Side-chain swaps in an antibody Fv directed at a bacterial STAS domain protein

The target, a putative NTP binding protein with a STAS domain from Gammaproteobacteria, has this sequence: MSGLNIIDKGAGHYLVEGDLTFATIDKQTVKSLSFLTAYKEITLDLGQVRNTDSAGLALMIEWIKYCRAKRTLLRFSNVPKQLLSMARLSGFDQDAHFAVHLG

The starting heavy and light variable domains are: VH: QVQLVQSGAEVKKPGSSVKVSCKASGYTFTDYILHWVRQAPGQGLEWMGVIDPGGGDTDYNQRFKGRVTITADESTSTAYMELSSLRSEDTAVYYCARRRSGQTYLDYWGQGTLVTVSS VL: DIVMTQTPLSLSVTPGQPASISCRSSRSYLFDGASENLHWYLQKPGQSPQLLIYKVSNRYIGVPDRFSGSGSGTDFTLKISRVEAEDVGVYYCSQMNLTQQTFGQGTKLEIK

Predicted complex (target, then binder):
């Protein structure tokens, strides 16, 4: 089973690599949110995500909700086309976290 | 004037396939997301799948176990829903319905296509 | 999966009297209150569904002002202040979860 790793690259930049799917996202993944408060501004780089599905979008939404509650400025970079497609199909294409990548 | 005009009623045998068309007019086809919803006789509404006609991206209700395929043809402003390996419980009225991208409500529905599956 | 529960499932009303339909949803992944995406559809006899109320309380174009929607969180209500003969049909509440449209079981409105 392909794994999912989130690697601290320093200065609020994190690299997300592996699969962002139902198979790799479990209860611990959803609950492990404390890294999102280590900096006031966080960039999650998705450029090394190999496969993704609707669980990946759901996790991104949970990250957004958590950062909003904690007043952390969250950005995504290198968002895979599969996730952007899912955002449009799910009606999230007007949310700022997704809109900057669709337009 | 917005229209979603669906193909006519069909009578099918178990094990066969059906392809229902939904022709759009009166609006910019690629500005709207299309959903397919069915209704068995005397029953409620059941979601089947969705297509973004601007790129052909789709998602499906897993209850159909890969039996449903949704496509769109931009040049004719027409979407299609194909259901394979038909069973008697697939007897229903099949609707296409649209929503604006960024919204979640279905603001216009096609007239429906009755598909009857009987031996 | 989201489960949408409507009450009552059937309603028989004297013309001119009010009607009220309740819709209760399970929790959703949707995360902001401006996106309370609860919608109401009416399916008149022999017709396809038509949009009645969107985003809880907004009447769609051409919908009479005797129809009103309210609610928040997981509890929503559709009210008809004075039922008319043209209001007969089945009323569905709906929310979208990720890509999936979900519907209540429907409430059949009849005239006594």
């Amino acid at each position: 089973m392909s794994g999912l790793n989130i690697i601290d690259k320093g200065a609020g930049h994190y690299l997300v690599e592996g699969d962002l799917t139902f198979a790799t996202i479990d209860k611990q993944t959803v609950k492990s949110l404390s890294f999102l408060t280590a900096y006031k501004e966080i960039t999650l780089d998705l450029g090394q995500v190999r496969n993704t599905d609707s669980a990946g979008l759901a996790l991104m939404i949970e990250w957004i909700k958590y950062c909003r509650a904690k007043r952390t400025l969250l950005r995504f970079s290198n968002v895979p086309k599969q996730l952007l497609s899912m955002a449009r199909l799910s009606g999230f294409d007007q949310d700022a976290h997704f809109a900057v990548h669709l337009g | 004037q917005v229209q979603l005009v669906q193909s006519g009623a069909e009578v099918k045998k178990p094990g066969s396939s059906v392809k229902v068309s939904c022709k759009a007019s009166g609006y910019t086809f690629t500005d709207y997301i299309l959903h397919w919803v069915r209704q068995a006789p005397g029953q409620g509404l059941e979601w089947m799948g969705v297509i973004d006609p601007g790129g052909g991206d789709t998602d499906y209700n897993q209850r159909f176990k890969g039996r449903v395929t949704i496509t769109a043809d931009e040049s004719t402003s027409t979407a299609y829903m194909e259901l394979s390996s038909l069973r008697s419980e697939d007897t229903a009225v099949y609707y296409c319905a649209r929503r604006r991208s960024g919204q979640t409500y279905l603001d216009y529905w096609g007239q429906g296509t009755l598909v009857t599956v009987s031996s | 999966d989201i489960v949408m529960t409507q009450t009552p499932l059937s309603l028989s009303v004297t013309p001119g009297q009010p009607a009220s339909i309740s819709c209760r949803s399970s929790r959703s992944y949707l995360f902001d209150g401006a996106s309370e995406n609860l919608h109401w559809y009416l399916q008149k006899p022999g017709q396809s569904p038509q949009l009645l109320i969107y985003k809880v309380s907004n009447r769609y174009i051409g919908v009479p002002d005797r129809f009103s929607g309210s609610g928040s969180g997981t509890d929503f209500t559709l009210k008809i202040s004075r039922v008319e003969a043209e209001d007969v049909g089945v009323y569905y509440c709906s929310q979208m979860n990720l890509t999936q449209q979900t519907f209540g079981q429907g409430t059949k409105l009849e005239i006594k």

The starting site centers on the target helix bearing S85, R88, L89 and S90, and on the loop that follows it. Heavy V50 and light T99 rest against L89, light M96 rests against S90, and heavy D52 forms a salt bridge with R88. Light F31 covers a neighboring patch of I61, I64, K65, R68 and F92. Numbering is sequential along each chain, and residues not marked heavy or light belong to the target. All structures and outcomes here are in silico predictions from a model, not measurements. Each trial is built on and compared with the incumbent, the best design so far.

Trial 1 swaps heavy R to L at position 99 and light Y to W at position 29. The arginine, in CDR-H3, hydrogen bonds to the L89 backbone, while the tyrosine, in CDR-L1, only grazes I61, K65 and F92. The modelled interface deteriorates sharply, and no reliable pose emerges. Leucine's side chain cannot donate a hydrogen bond, a plausible cause, although the bulkier tryptophan may contribute.

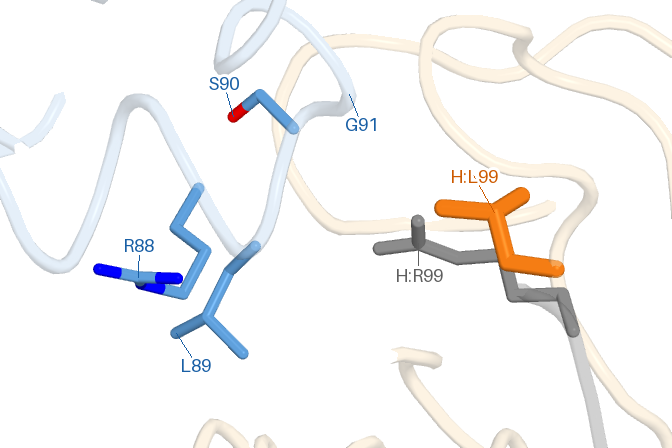
Heavy R to L at position 99 is shown near R88, L89, S90 and G91, with the old side chain gray, the new one orange and target residues blue. Each close-up shows one of several predicted models, with close polar atoms joined by dashes; the text counts only contacts that most of the models share.

Trial 2 changes heavy S to T at position 101, where serine hydrogen bonds to D93, and light G to F at position 33, which has no stable contact. The variant comes out ahead in the prediction and becomes the incumbent. Heavy T101 merely brushes D93 and Q94, while light F33 packs against A58. The pose shifts: light F31 leaves I61, I64 and F92 for I25, and light L30 settles against D26 and K27. Burying a ring against the small A58 may favor this arrangement, but neither swap is tested alone.

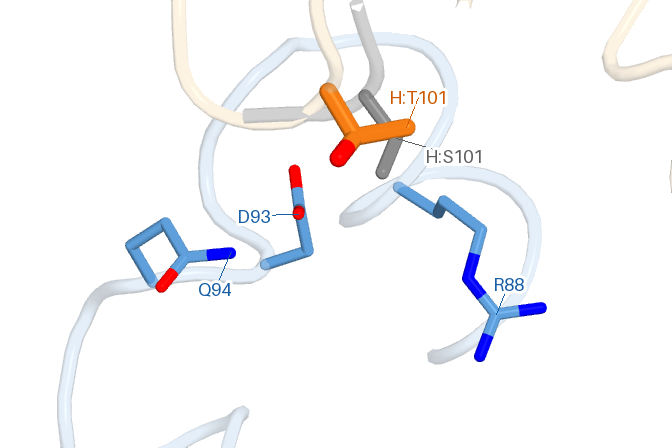
Heavy S to T at position 101 is shown with R88, D93 and Q94.

Trial 3 makes two heavy swaps, I to V at position 33 and G to D at position 102. The isoleucine, in CDR-H1, lightly touches R88, and the glycine's backbone hydrogen bonds to D93. This design is far less likely to bind, by the model, which cannot place it with confidence. A side chain at heavy 102 may crowd the close backbone approach, and aspartate could also repel D93.

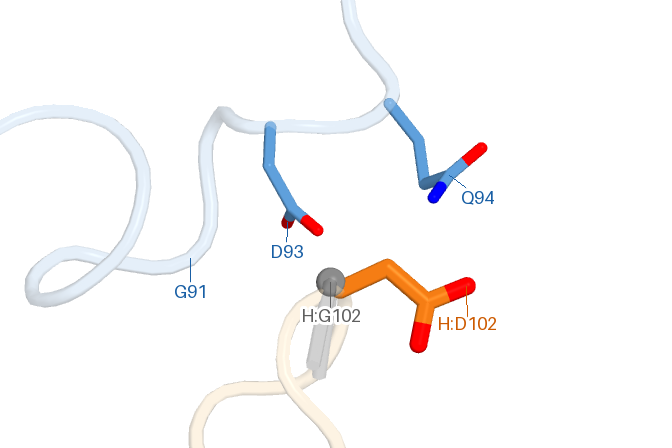
Heavy G to D at position 102 is shown with G91, D93 and Q94.

Trial 4 combines heavy I to P at position 51, heavy G to V at position 102 and light L to N at position 98. Heavy I51 skims L89 and heavy G102 bonds to D93. Light L98, in CDR-L3, packs against S54, L57 and A58, with a backbone hydrogen bond to S90. The combination underperforms badly in silico and yields no dependable pose. Proline could distort CDR-H2, valine could crowd the D93 loop, and asparagine is a poor match for a largely nonpolar patch.

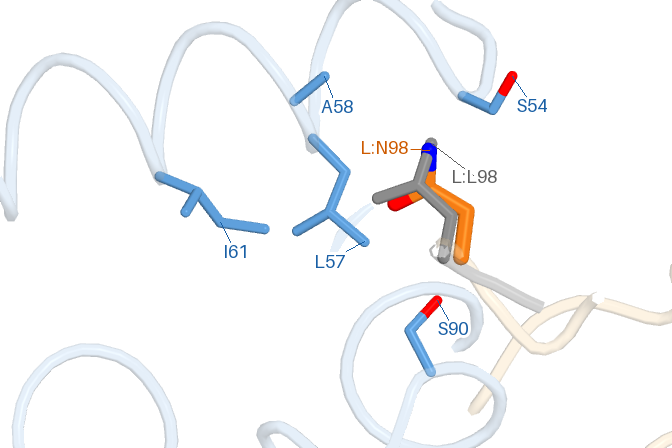
Light L to N at position 98 is laid onto the earlier pose beside S54, L57, A58, I61 and S90.

Trial 5 swaps heavy I to V at position 33, D to N at position 52 and G to Y at position 102. The original residues respectively graze R88, form the salt bridge with it, and bond to D93. The variant falls far behind in the prediction, again without a settled pose. Asparagine lacks the charge that complements R88. Acidic, branched and aromatic replacements for heavy G102 have now all accompanied large losses, suggesting a need for glycine's small size or flexibility.

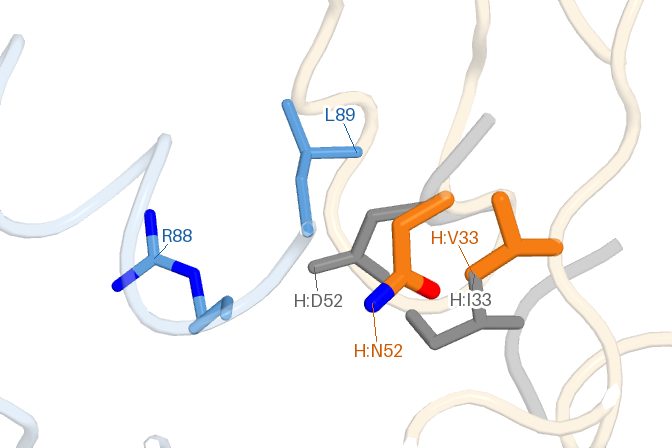
Heavy D to N at position 52 and I to V at position 33 are shown with R88 and L89.

Trial 6 swaps D to S at both heavy position 57 and light position 32. Heavy D57, in CDR-H2, hydrogen bonds to S85, and the light D32 backbone bonds to E62 and K65. The modelled interface improves, and both serines are carried forward. Heavy S57 now packs against L89. Light S32 keeps the backbone bonds and adds side-chain hydrogen bonds to E62 and K65. Removing negative charge beside the nonpolar L89 or the acidic E62 could explain the gain.

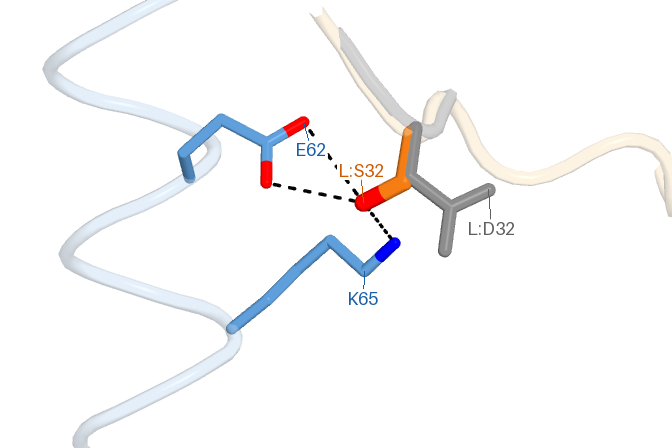
Light D to S at position 32 is shown with E62 and K65.

Trial 7 introduces heavy R to Q at position 99, heavy Q to K at position 103 and light S to D at position 32. Heavy R99 bonds to the L89 backbone, heavy Q103 brushes G91, and light S32 bonds to E62 and K65. The variant underperforms in silico. Heavy Q99 keeps the backbone bond and heavy K103 still brushes G91, but light D32 hardly reaches its partners. Heavy S57 loses L89, while heavy I33 gains it, and backbone bonds form from heavy T30 to R88 and light L98 to S90. The new contacts apparently do not offset the losses.

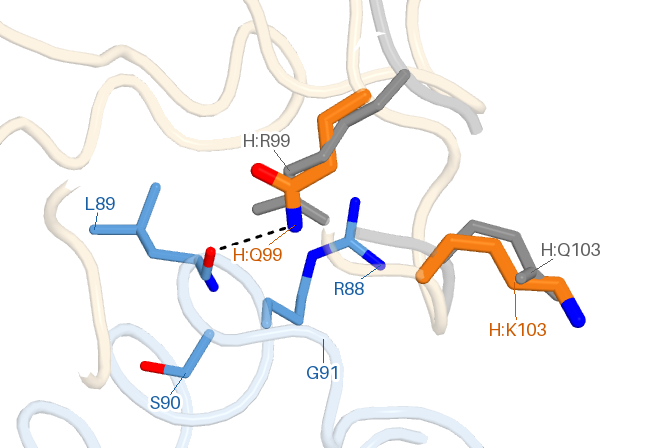
Heavy R to Q at position 99 and Q to K at position 103 are shown with R88, L89, S90 and G91.

Trial 8 makes only the heavy swaps, R to Q at position 99 and Q to K at position 103, at the residues that bond to L89 and brush G91. This design is also less likely to bind, by the model, so the pair is unfavorable even with light S32 retained. Both positions keep their contacts, and packing on L89 again passes from heavy S57 to heavy I33. Arginine's charge or reach may matter, but the contacts do not settle the cause.

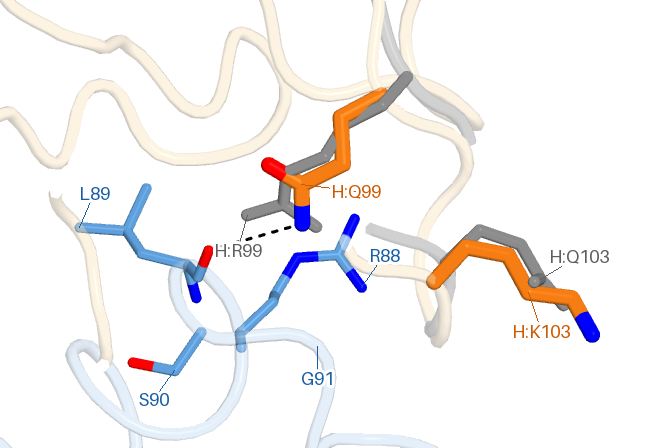
Heavy R to Q at position 99 and Q to K at position 103 appear beside R88, L89, S90 and G91.

Trial 9 swaps heavy D to H at position 52, the partner of R88, and light L to I at position 98, which packs against S54, L57 and A58. The modelled interface deteriorates markedly. Light I98 keeps the same neighbors, whereas heavy H52 only skims R88 and L89. Heavy I33 gains packing on L89, but heavy G102 loses its bond to D93. The missing salt bridge is the likelier cause, though isoleucine's different branching is not cleared.

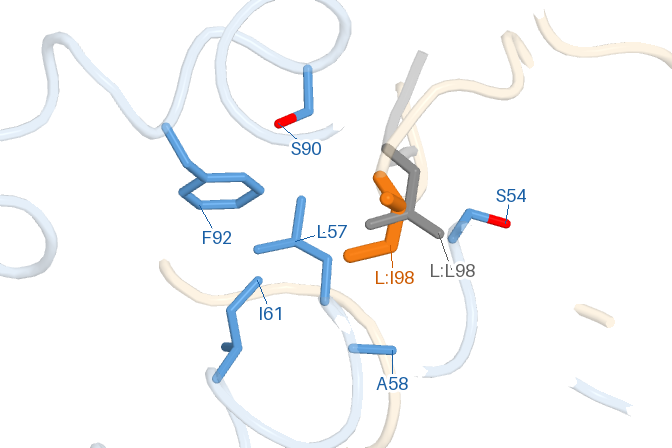
Light L to I at position 98 is shown with S54, L57, A58, I61, S90 and F92.

Trial 10 swaps heavy S to L at position 57 and R to L at position 99, where the serine packs against L89 and the arginine bonds to its backbone. The design comes out well behind in the prediction. Heavy L57 packs against S85 and L89, but heavy L99 makes only slight contact with L89. Light F31 loses L59, and light L98 gains a backbone bond to S90. Extra nonpolar contact seems not to replace the arginine's hydrogen bond.

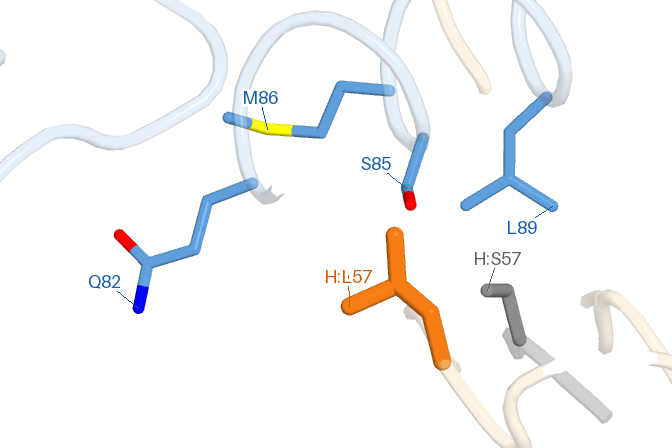
Heavy S to L at position 57 is shown with Q82, S85, M86 and L89.

Trial 11 brings together heavy D to I at position 59, light A to N at position 34 and light L to Q at position 98. The first two originals graze L89 and K65 respectively, while the leucine lies against S54, L57 and A58. The variant underperforms by a wide margin in silico, with no trustworthy pose. As in trial 4, a polar amide at light 98 may sit poorly on this patch, although the other swaps could share responsibility.

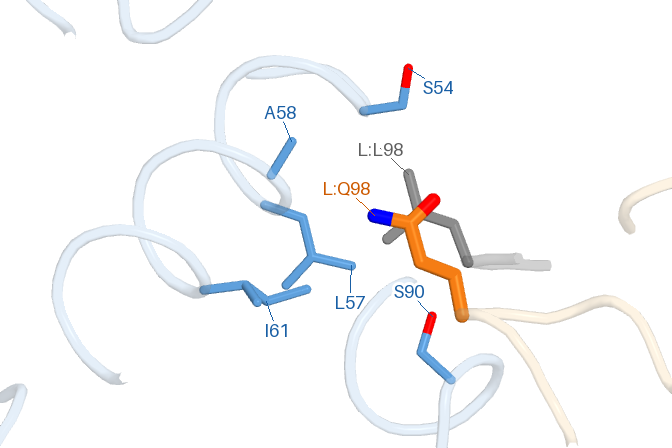
Light L to Q at position 98 is shown with S54, L57, A58, I61 and S90.

Trial 12 swaps heavy D to G at position 52 and R to G at position 99, the side chains that engage R88 and the L89 backbone. The result is much less likely to bind, by the model, and its pose is unresolved. Glycine can supply neither interaction, which probably leaves the heavy chain poorly anchored on this helix.

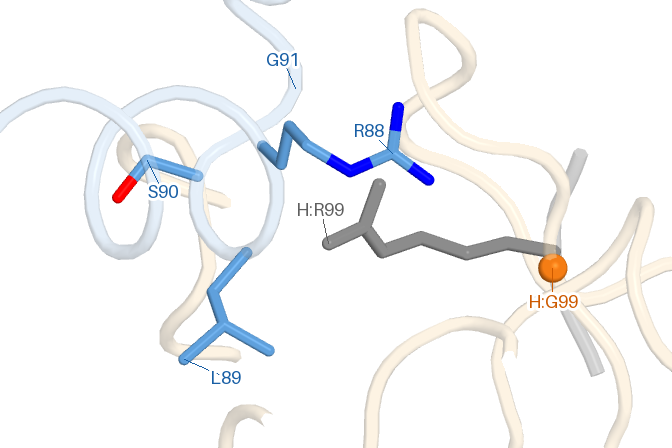
Heavy R to G at position 99 is laid onto the earlier pose beside R88, L89, S90 and G91.

Trial 13 alters CDR-L1 with light L to P at position 30 and F to I at position 33. The leucine packs against D26 and K27, and the phenylalanine against A58. The modelled interface deteriorates. Light P30 only grazes E62 and K65, and light I33 packs against F92 instead. Light Y29 loses K27, light F31 loses L59, and light S32 loses its side-chain bond to E62. Proline's rigid backbone or the loss of the ring probably reseats the loop.

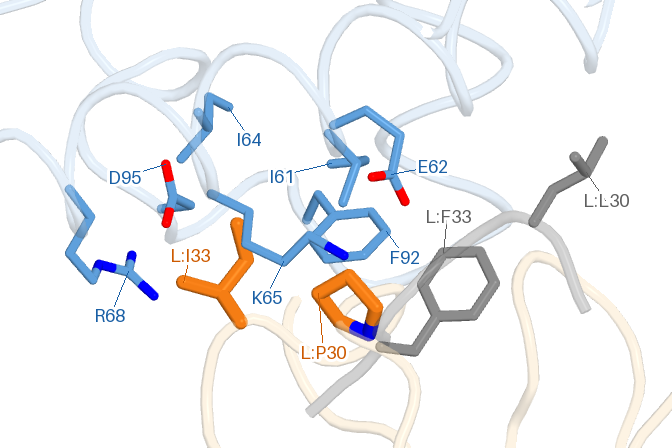
Light L to P at position 30 and F to I at position 33 are shown with I61, E62, I64, K65, R68, F92 and D95, the old binder laid onto the new pose.

Trial 14 swaps light Y to F at position 29, which packs against K27, and light L to M at position 98, on the S54, L57 and A58 patch. The pair comes out behind in the prediction. Light F29 just touches K65, and light M98 keeps L57 and A58 but not S54. Light L30 also loses D26 and K27, and light F31 loses I25. Even these conservative swaps appear to pull CDR-L1 away from that edge of the site.

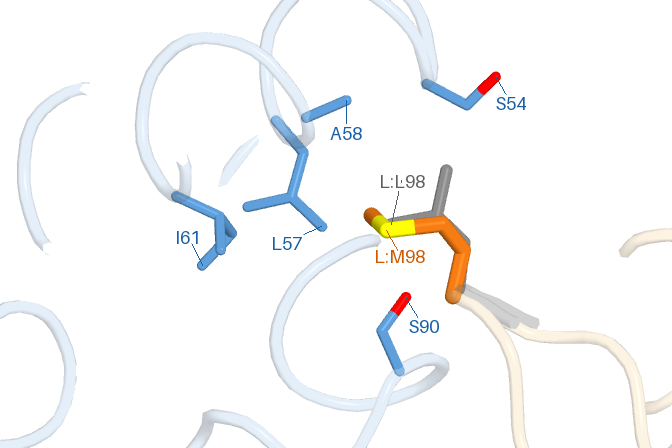
Light L to M at position 98 is shown with S54, L57, A58, I61 and S90.

Trial 15 makes three light swaps: S to D at position 32, N to F at position 97 and Q to M at position 101. The serine bonds to E62 and K65, and the two CDR-L3 residues have no consistent target contact. The variant outperforms the incumbent in silico and replaces it. Light D32 keeps a backbone bond to E62 despite their like charges, and light F97 and M101 make no lasting contact. Light F33 gains packing and a backbone bond with E62, and light L98 bonds to S90. The CDR-L3 swaps may act indirectly by shaping the loops, but no swap is isolated. Serine at light 32 is evidently dispensable in this setting.

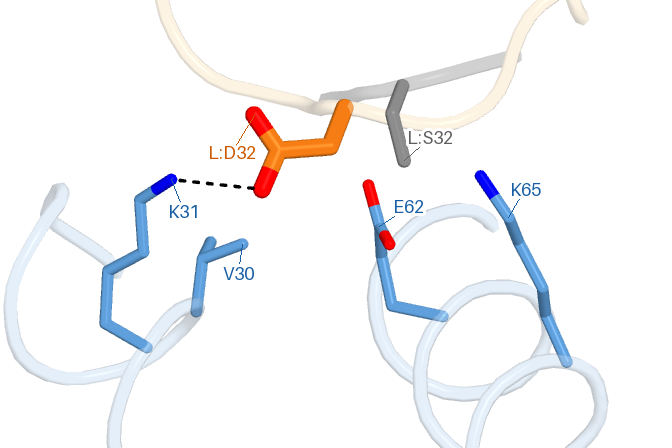
Light S to D at position 32 is shown with V30, K31, E62 and K65.

The trial 15 design is the best overall and is predicted to be far more likely to bind than the start. It carries heavy S57 and T101 and light F33, F97 and M101, with light 32 back to aspartate. Its sequence is: VH: QVQLVQSGAEVKKPGSSVKVSCKASGYTFTDYILHWVRQAPGQGLEWMGVIDPGGGSTDYNQRFKGRVTITADESTSTAYMELSSLRSEDTAVYYCARRRTGQTYLDYWGQGTLVTVSS VL: DIVMTQTPLSLSVTPGQPASISCRSSRSYLFDFASENLHWYLQKPGQSPQLLIYKVSNRYIGVPDRFSGSGSGTDFTLKISRVEAEDVGVYYCSQMFLTQMTFGQGTKLEIK

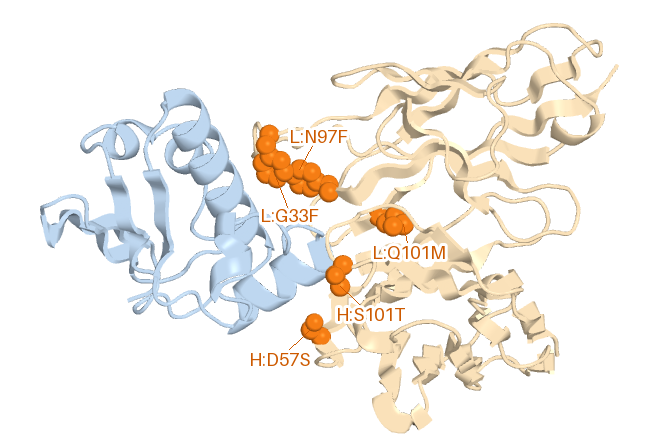
The whole final complex shows the target in pale blue, the binder in pale orange and side chains that differ from the start as orange spheres.

Because swaps come in groups, preferences at individual positions remain inferences. On the heavy chain, the predictions favor an acidic side chain at 52 facing R88, arginine at 99 bonding to the L89 backbone, and glycine at 102 approaching D93. Heavy V50 and light M96 and T99 supply packing around L89 and S90. On the light chain, the predictions favor leucine at 98 against S54, L57 and A58, and a CDR-L1 rich in large nonpolar side chains. There, light Y29 lies against K27, light L30 against I25, D26, K27 and V30, light F31 against I25, V30, A55, A58 and E62, and light F33 against A58, I61 and E62. Light 32 accommodates serine or aspartate. The predictions argue against neutralizing heavy 52, removing the hydrogen-bond donor at heavy 99, adding a side chain at heavy 102, placing polar amides at light 98, and making swaps that draw CDR-L1 away from I25 through K27.